# A minibinder against a Chloroflexota helix-turn-helix regulator

The starting design, an 83-residue minibinder, lay along a strand and across the neighbouring helices of its target, a helix-turn-helix transcriptional regulator from a Chloroflexota bacterium. All structures and binding outcomes here were computed, not measured.

Target sequence: MPSSRPESGTPIAIPPGVALVPEDFREKLEVIKRLTGLSWEGLATAMGVDSRQLWRWRKRGGEPGAGAMLALARISLRVPGGLALLLDEDVIVILGNREVNT

Starting binder: SDEEMERVRRELAAAGVTATRRRGPNGPEYEFVPVRRDENGNEFSITLILRSLRAALRYAPLLAQLLREMAAGKVEPANVIRQ

Predicted complex (target, then binder):
Amino acid sequence: MPSSRPESGTPIAIPPGVALVPEDFREKLEVIKRLTGLSWEGLATAMGVDSRQLWRWRKRGGEPGAGAMLALARISLRVPGGLALLLDEDVIVILGNREVNT
Amino acid sequence: SDEEMERVRRELAAAGVTATRRRGPNGPEYEFVPVRRDENGNEFSITLILRSLRAALRYAPLLAQLLREMAAGKVEPANVIRQ
Repeated sequence: MPSSRPESGTPIAIPPGVALVPEDFREKLEVIKRLTGLSWEGLATAMGVDSRQLWRWRKRGGEPGAGAMLALARISLRVPGGLALLLDEDVIVILGNREVNT
Repeated sequence: SDEEMERVRRELAAAGVTATRRRGPNGPEYEFVPVRRDENGNEFSITLILRSLRAALRYAPLLAQLLREMAAGKVEPANVIRQ
């Protein structure tokens, strides 16, 4: 155990369900839908989820799986401020030339 | 803490993303850059920055995947800072 020993192949340090779902997911889902201009059916299609499952999240809450969160995050990136809203964190994306020699 | 940041760094490196902590104008910043970039480093162009260690720890796998997809041109972010 040469270092503090989470191995690259077995990372147990990231609890997937808790780490991936914001507390106000339902409200964020509605705001992101509005920002995208998509219909609810269009959003479900873009996320790759059944529209009935999306309706349940809208009305009853619950926790999406990691794949649905990733799909929603991709959509949120495509609207201004969407990812920061989804994650409740300042997220800055920089596009440009960088020296990334390391 | 430094131990937590090192854990993030190792997890992200296994996913092909370099993570560093630096001091920014509004406190610490956690910078994520995909490792797969052109050989010169001069054309590589996408970086994610967070200001919360909690967010970096919580969302590291999600952010790593998003960053890789943006670098591959599969997702185009709408609101970026150009440098």

The binder's third strand, from Ser45 to Ile49, paired with the target's strand from Ile92 to Gly96. Binder Ile81 and Gln83 hydrogen-bonded to its other edge, sandwiching it within a shared sheet. Alongside, the binder's second helix laid Tyr59, Leu62 and Leu66 over a hydrophobic patch that included target Leu20, Leu70, Ala73, Leu77 and Leu87.

Each mutant carried one or two swaps in the binder and was compared with the parent sequence, meaning the best design up to that point.

## The sheet, the helical face and their surroundings

The first mutant had asparagine in place of Leu48 and lysine in place of Tyr59. The leucine had rested on target Val93, the tyrosine on target Leu20 and Leu87. The complex was predicted to hold together far less tightly than the starting one. The binder could not be placed reliably, so there were no new contacts to read. Polar groups on two greasy surfaces probably cost too much to bury, though neither swap could be blamed alone.

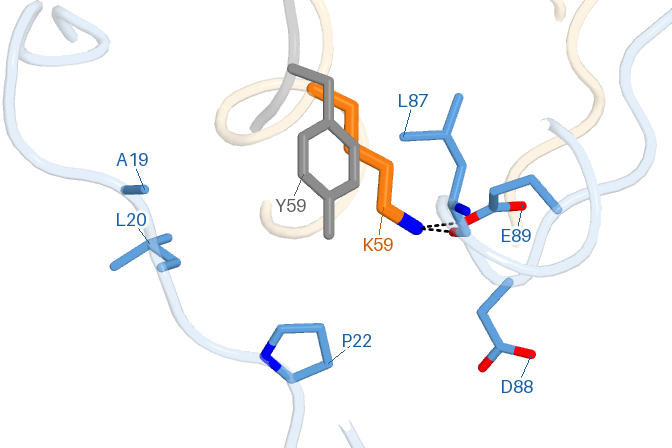
Lysine in place of binder Tyr59 near target Leu20 and Leu87, with the old side chain gray, the new one orange and target residues blue. The close-ups each come from a single predicted structure, whose polar contacts are dashed; some don't hold up in repeat predictions, and the text doesn't count them.

Next came lysine in place of Ala55, which had touched target Glu89, and isoleucine in place of Val75, which had leaned on target Arg74 and Leu77. Predicted binding rose, and this mutant became the parent sequence. Lys55 hydrogen-bonded to the backbone of target Leu87 and Asp88, while Ile75 kept the valine's partners. Binder Leu50 also met target Glu89, and binder Arg51 and Ser52 made backbone hydrogen bonds with it. A long, positive side chain plausibly suited this acidic loop, but the larger isoleucine may have contributed too.

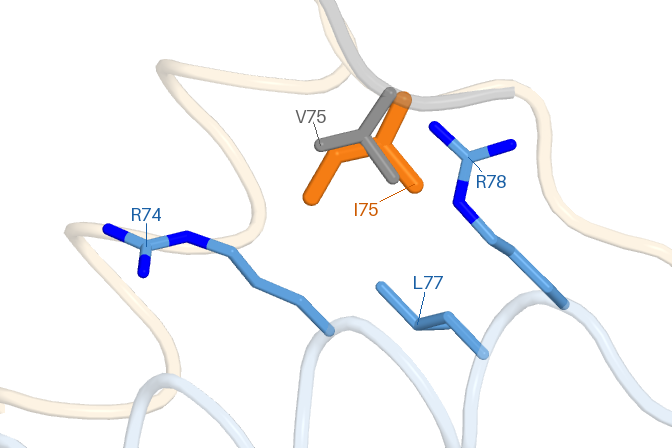
Isoleucine in place of binder Val75, beside target Arg74, Leu77 and Arg78.

Glutamine was then tried in place of Ala15, a first-helix residue with no lasting hold on the target. The binder bearing it was expected to stick better than the parent sequence, and the swap was carried forward. Gln15 formed no persistent contact either. Binder Met70 gained target Val93, and binder Glu69 stopped resting against target Arg74, but these distant changes did not explain the gain.

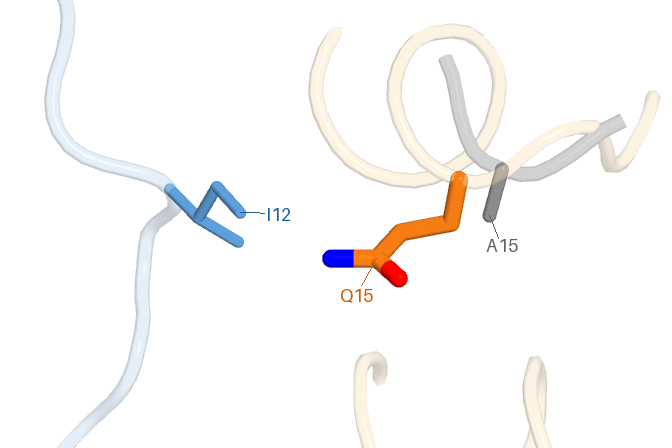
Glutamine in place of binder Ala15, with target Ile12.

Another mutant combined glycine in place of Arg58 with methionine in place of Tyr59. The arginine had hydrogen-bonded to the backbone of target Ala19 and Val21, and the tyrosine had covered target Leu20 and Leu87. Together the swaps impaired modelled binding and were dropped. Gly58 only grazed target residues 18 to 20, and Met59 kept Leu87 but lost Leu20. The missing hydrogen bonds, the thinner cover and glycine's tendency to loosen a helix were all possible causes.

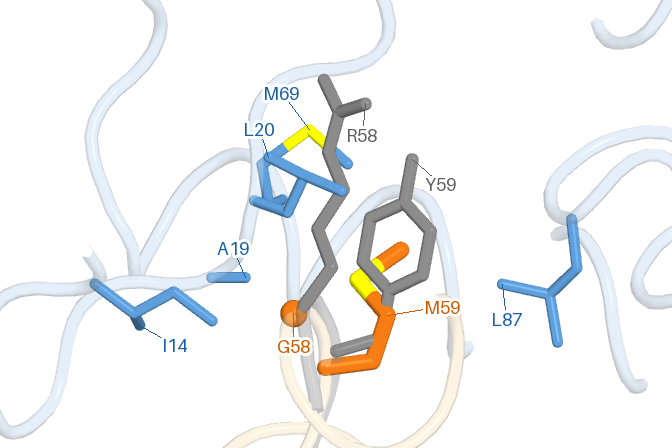
Glycine and methionine in place of binder Arg58 and Tyr59, the old binder laid onto the new pose, near target Ala19, Leu20 and Leu87.

## The third strand and its neighbours

Tyrosine was put in place of Phe44, whose ring had lain against target Leu95. Per the model, this probably impaired recognition of the target, and the parent sequence stood. Tyr44 found no regular partner. The added hydroxyl may have favored solvent over the leucine in this pose.

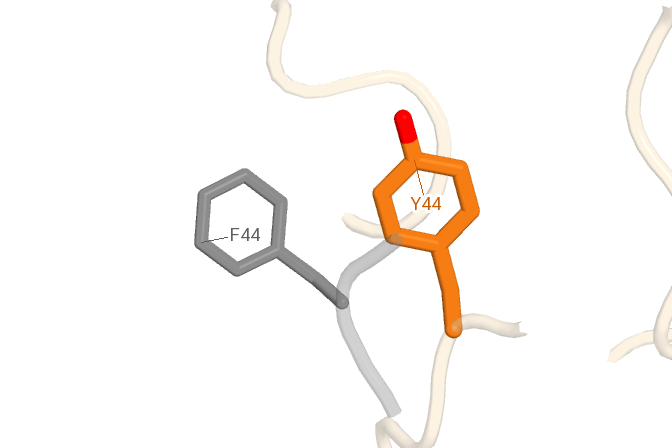
Tyrosine in place of binder Phe44, with the old binder laid onto the new pose and no target residue near enough to draw.

The next mutant had alanine in place of Pro34, in the second strand and clear of the target, and valine in place of Ile46, which had touched target Leu95. This complex was predicted to be tighter, and both swaps passed into the parent sequence. Ala34 stayed out of contact and Val46 kept Leu95. The strand pairing lengthened, with binder Glu43 bonding backbone to backbone with target Arg98 and binder Asn42 reaching target Glu99. Binder Phe44 moved from target Leu95 to Asn97, and some side-chain packing along the strand was lost. Removing a proline, which lacks a backbone NH, may have regularized the sheet, although the valine's share could not be separated.

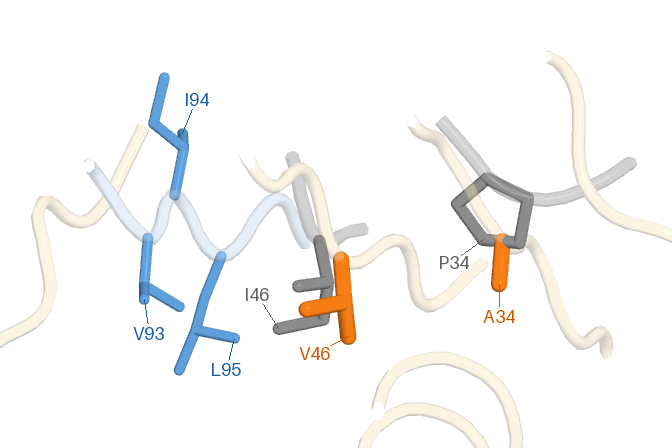
Valine in place of binder Ile46 and alanine in place of Pro34, with target Val93, Ile94 and Leu95.

Glutamine in place of Arg7, which had been free of the target, was paired with leucine in place of Tyr59, which by then touched target Leu20, Met69 and Leu87. Computed binding dropped, and neither swap was kept. Gln7 made no contact, and Leu59 held both target leucines but missed Met69, as did binder Leu62. The aromatic ring probably spanned this patch better, though position 59 was never changed alone.

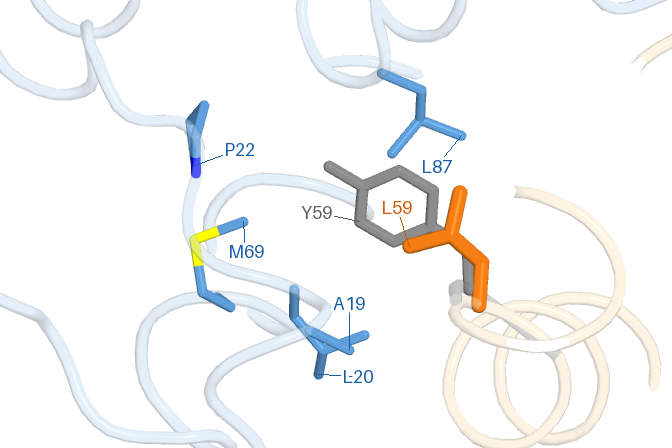
Leucine in place of binder Tyr59, near target Leu20, Met69 and Leu87.

A further mutant had alanine in place of Glu3, which lay off the interface, and tyrosine in place of Phe44, now resting on target Asn97. It was predicted to stick about as well as the parent sequence, which was retained. Ala3 remained off the interface, and Tyr44 merely brushed target Gly96, Asn97 and Arg98. A hydroxyl was plausibly easier to accommodate in these polar surroundings.

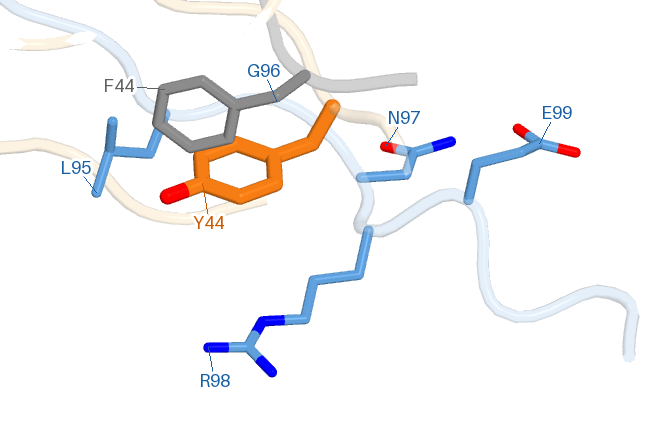
Tyrosine in place of binder Phe44, beside target Gly96, Asn97 and Arg98.

Tyrosine in place of Phe44 was then tried alone, again replacing the ring on target Asn97. It had no clear effect on modelled binding and was not adopted. Tyr44 skimmed target Gly96 and Asn97, and binder Asn42 lost target Glu99. The swap's earlier cost thus seemed to depend on background, perhaps arising only while the phenylalanine lay against target Leu95.

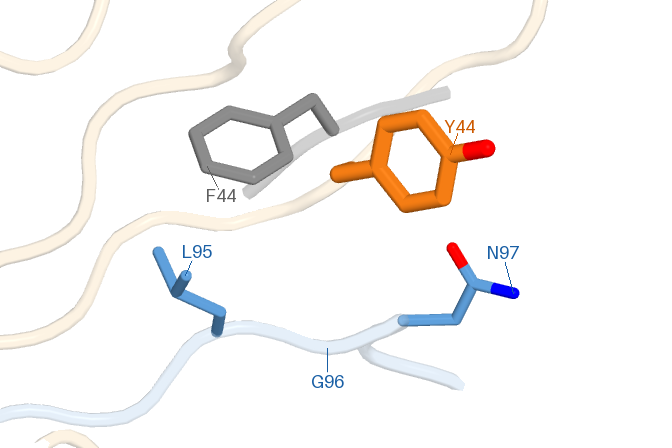
Tyrosine in place of binder Phe44, with target Leu95, Gly96 and Asn97.

## The first strand, the helices and the late loop

Proline was put in place of Ala19, a first-strand residue of the binder with no regular target partner. Per the model, recognition probably suffered, and the swap was discarded. Pro19 made no contact itself, but the binder's first helix picked up target Pro15 and Val18, while binder Tyr59 and Leu62 lost target Met69. Proline may have distorted the strand and shifted the fold against the target.

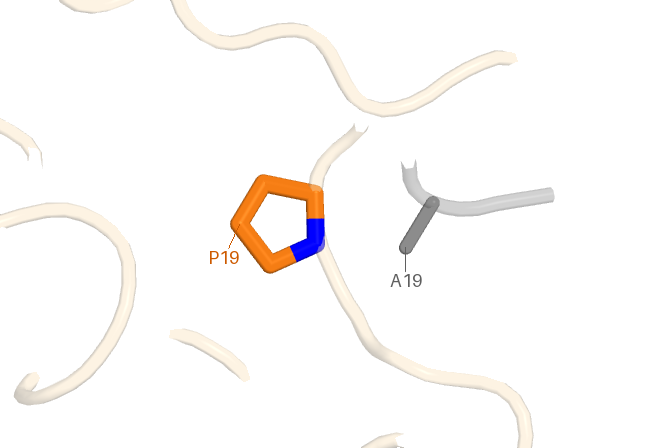
Proline in place of binder Ala19, with no target residue near enough to draw.

Alanine in place of Leu63 trimmed a second-helix side chain that had only grazed target Leu87. The complex was predicted to be about as tight as before, so the parent sequence stayed. Ala63 fell short of the target, and other contacts came and went, with binder Leu66 gaining target Leu83 and binder Leu48 losing target Val93. The leucine had apparently been peripheral.

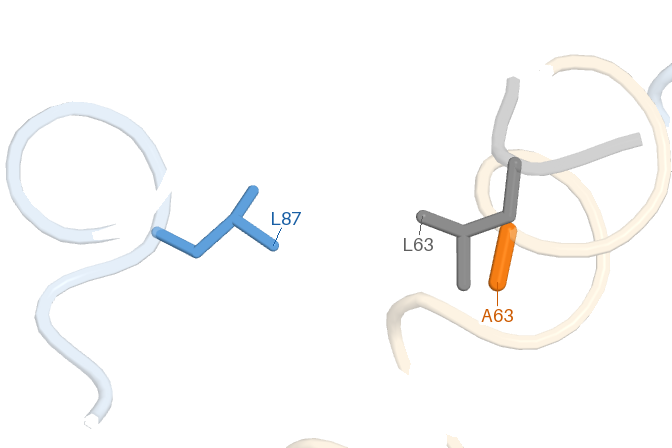
Alanine in place of binder Leu63, near target Leu87.

Tyrosine then went in place of Asn79, a loop residue that had touched target Pro80. Expected binding stayed level, and the swap was not kept. Tyr79 reached target Val79 as well as Pro80, but binder Ala78 lost both. The ring seemed to take over its neighbour's packing without adding to it.

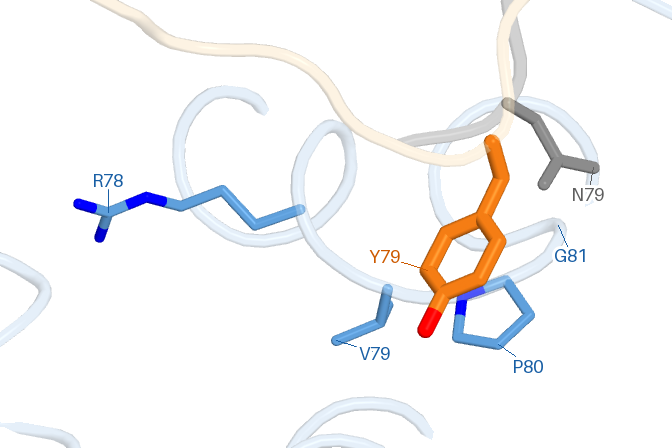
Tyrosine in place of binder Asn79, beside target Val79 and Pro80.

Tryptophan in place of Leu62 altered a residue that had sat among target Met69, Leu70 and Ala73. This binder was predicted to stick far worse than the parent sequence and was set aside. Trp62 kept those partners and added target Ala66 and Leu87. However, binder Arg58 lost its hydrogen bond to target Ala19, binder Tyr59 left target Leu20, and binder Leu48 left target Val93. The bulky ring probably wedged the surfaces out of fit, which a new salt bridge between binder Lys55 and target Glu89 did not offset.

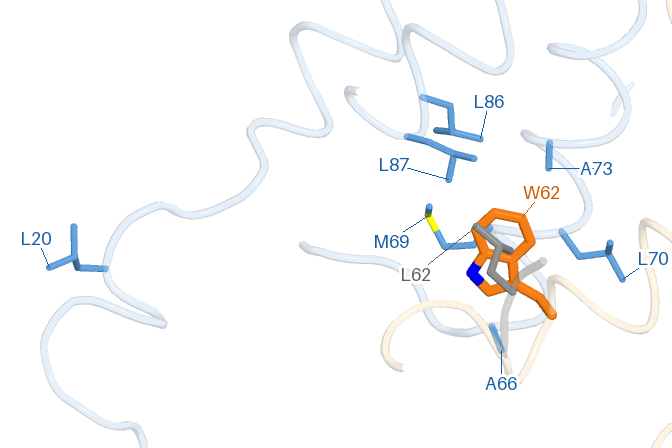
Tryptophan in place of binder Leu62, among target Ala66, Met69, Leu70, Ala73 and Leu87.

Alanine was introduced in place of Glu11, a first-helix residue with no sustained target contact. It impaired computed binding and was dropped. Ala11 had no partner either, yet binder Arg58 lost its bond to target Ala19, binder Tyr59 lost target Met69, and binder Leu50 lost target Val91. The effect looked indirect, and the contacts did not reveal how it arose.

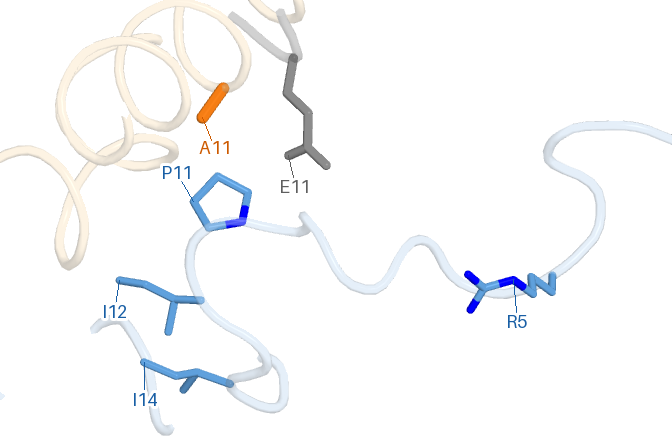
Alanine in place of binder Glu11, with target Arg5, Pro11, Ile12 and Ile14.

## Around the shared sheet and the hydrophobic patch

One mutant had aspartate in place of both Glu11, which stood apart from the target, and Asn42, which had touched target Glu99. Per the model, recognition was probably left intact, and the parent sequence was unchanged. Neither aspartate engaged the target, while binder Ile81 gained target Ile92. The Glu99 contact appeared dispensable, and the contrast with alanine hinted that an acid was useful at position 11.

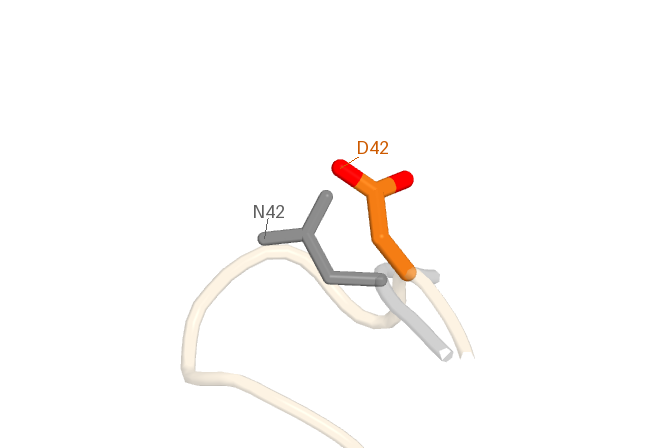
Aspartate in place of binder Asn42, with the old binder laid onto the new pose and no target residue near enough to draw.

Histidine in place of Arg37, which had lain near the similarly charged target Arg98, came with aspartate in place of Leu62, the partner of target Met69, Leu70 and Ala73. The complex was predicted to be far weaker, and both swaps were discarded. His37 stood clear of the target. Asp62 gave up the leucine's partners for target Leu20, and binder Tyr59 lost target Met69. A charge on the hydrophobic patch was the likelier cause, though it was not tested alone.

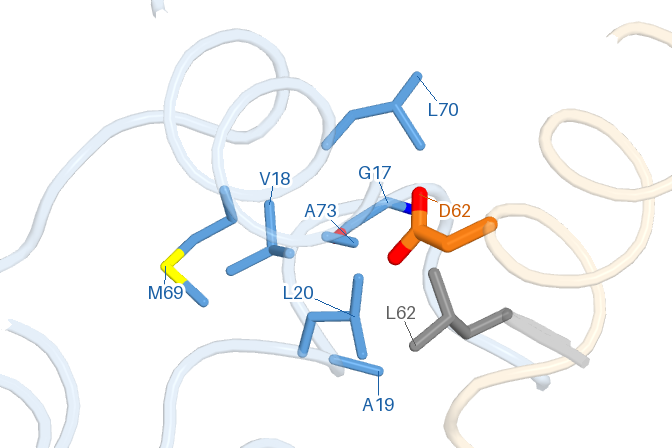
Aspartate in place of binder Leu62, with target Leu20, Met69, Leu70 and Ala73.

Alanine in place of Val80 shortened a side chain that had rested on target Val93 and Leu95. Predicted binding stayed level, and the parent sequence was retained. Ala80 still touched both residues, so a methyl group seemed sufficient there.

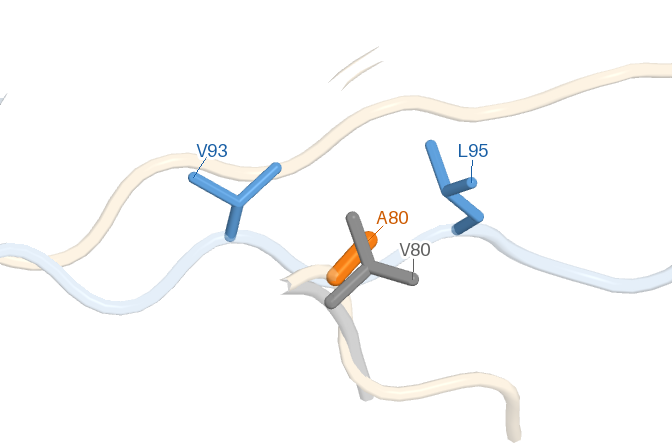
Alanine in place of binder Val80, against target Val93 and Leu95.

Leucine was put in place of Arg82, a fourth-strand residue that had just brushed target Leu95. This mutant was expected to stick about as well as the parent sequence and did not replace it. Leu82 settled against Leu95, while binder Asn42 lost target Glu99. Extra hydrophobic contact at this edge apparently added little.

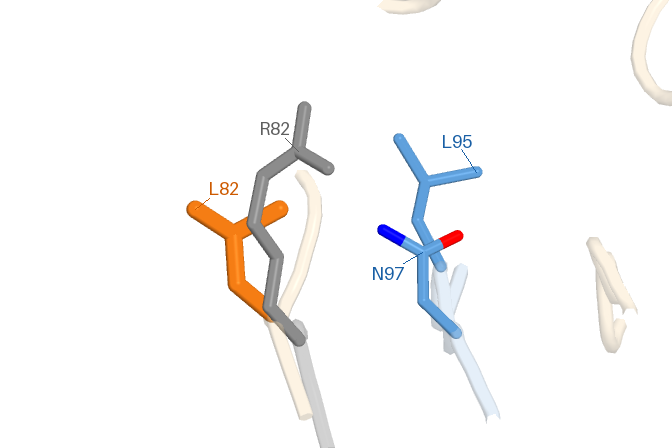
Leucine in place of binder Arg82, near target Leu95 and Asn97.

## What the target favored

The best design carried glutamine in place of Ala15, alanine in place of Pro34, valine in place of Ile46, lysine in place of Ala55 and isoleucine in place of Val75. It was predicted to bind far better than the starting design, with a confidently modelled interface.

Final binder: SDEEMERVRRELAAQGVTATRRRGPNGPEYEFVAVRRDENGNEFSVTLILRSLRKALRYAPLLAQLLREMAAGKIEPANVIRQ

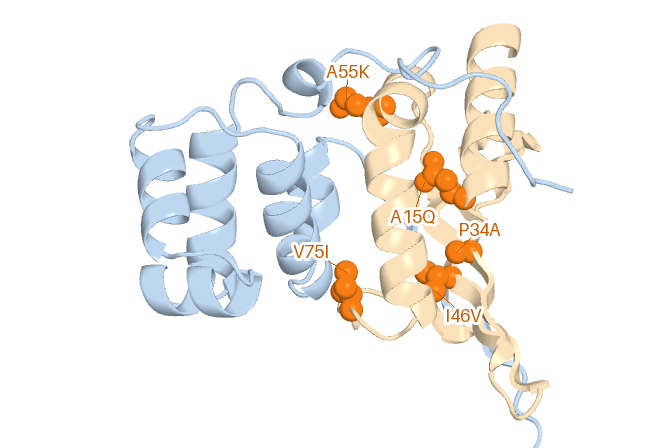
The whole final complex, with the target pale blue, the binder pale orange and the side chains that differ from the start as orange spheres.

The predictions favored a binder that paired with both edges of the target strand from Ile92 to Arg98, through binder residues 43 to 49 on one side and 81 and 83 on the other. Aliphatic side chains at binder positions 46, 48 and 50 covered target Leu95, Val93 and Val91.

On the hydrophobic patch, they favored a leucine-sized side chain at binder position 62 and probably an aromatic ring at 59, with Leu66, Met70 and Ile75 gathered around target Leu77. At the margins, the preferred design had Arg58 reaching the backbone of target Ala19 and Lys55 engaging the loop from target Leu87 to Glu89, though neither was tested alone. Binder positions 63, 79, 80 and 82 tolerated the swaps tried, as did 44 once the strand pairing had lengthened.

The predictions argued against extra bulk at binder position 62, proline at 19 and alanine at 11. From paired swaps, they also warned against charge at 59 or 62, a polar residue at 48 and glycine at 58. Added contacts counted for little when they displaced those already holding the sheet and helix together.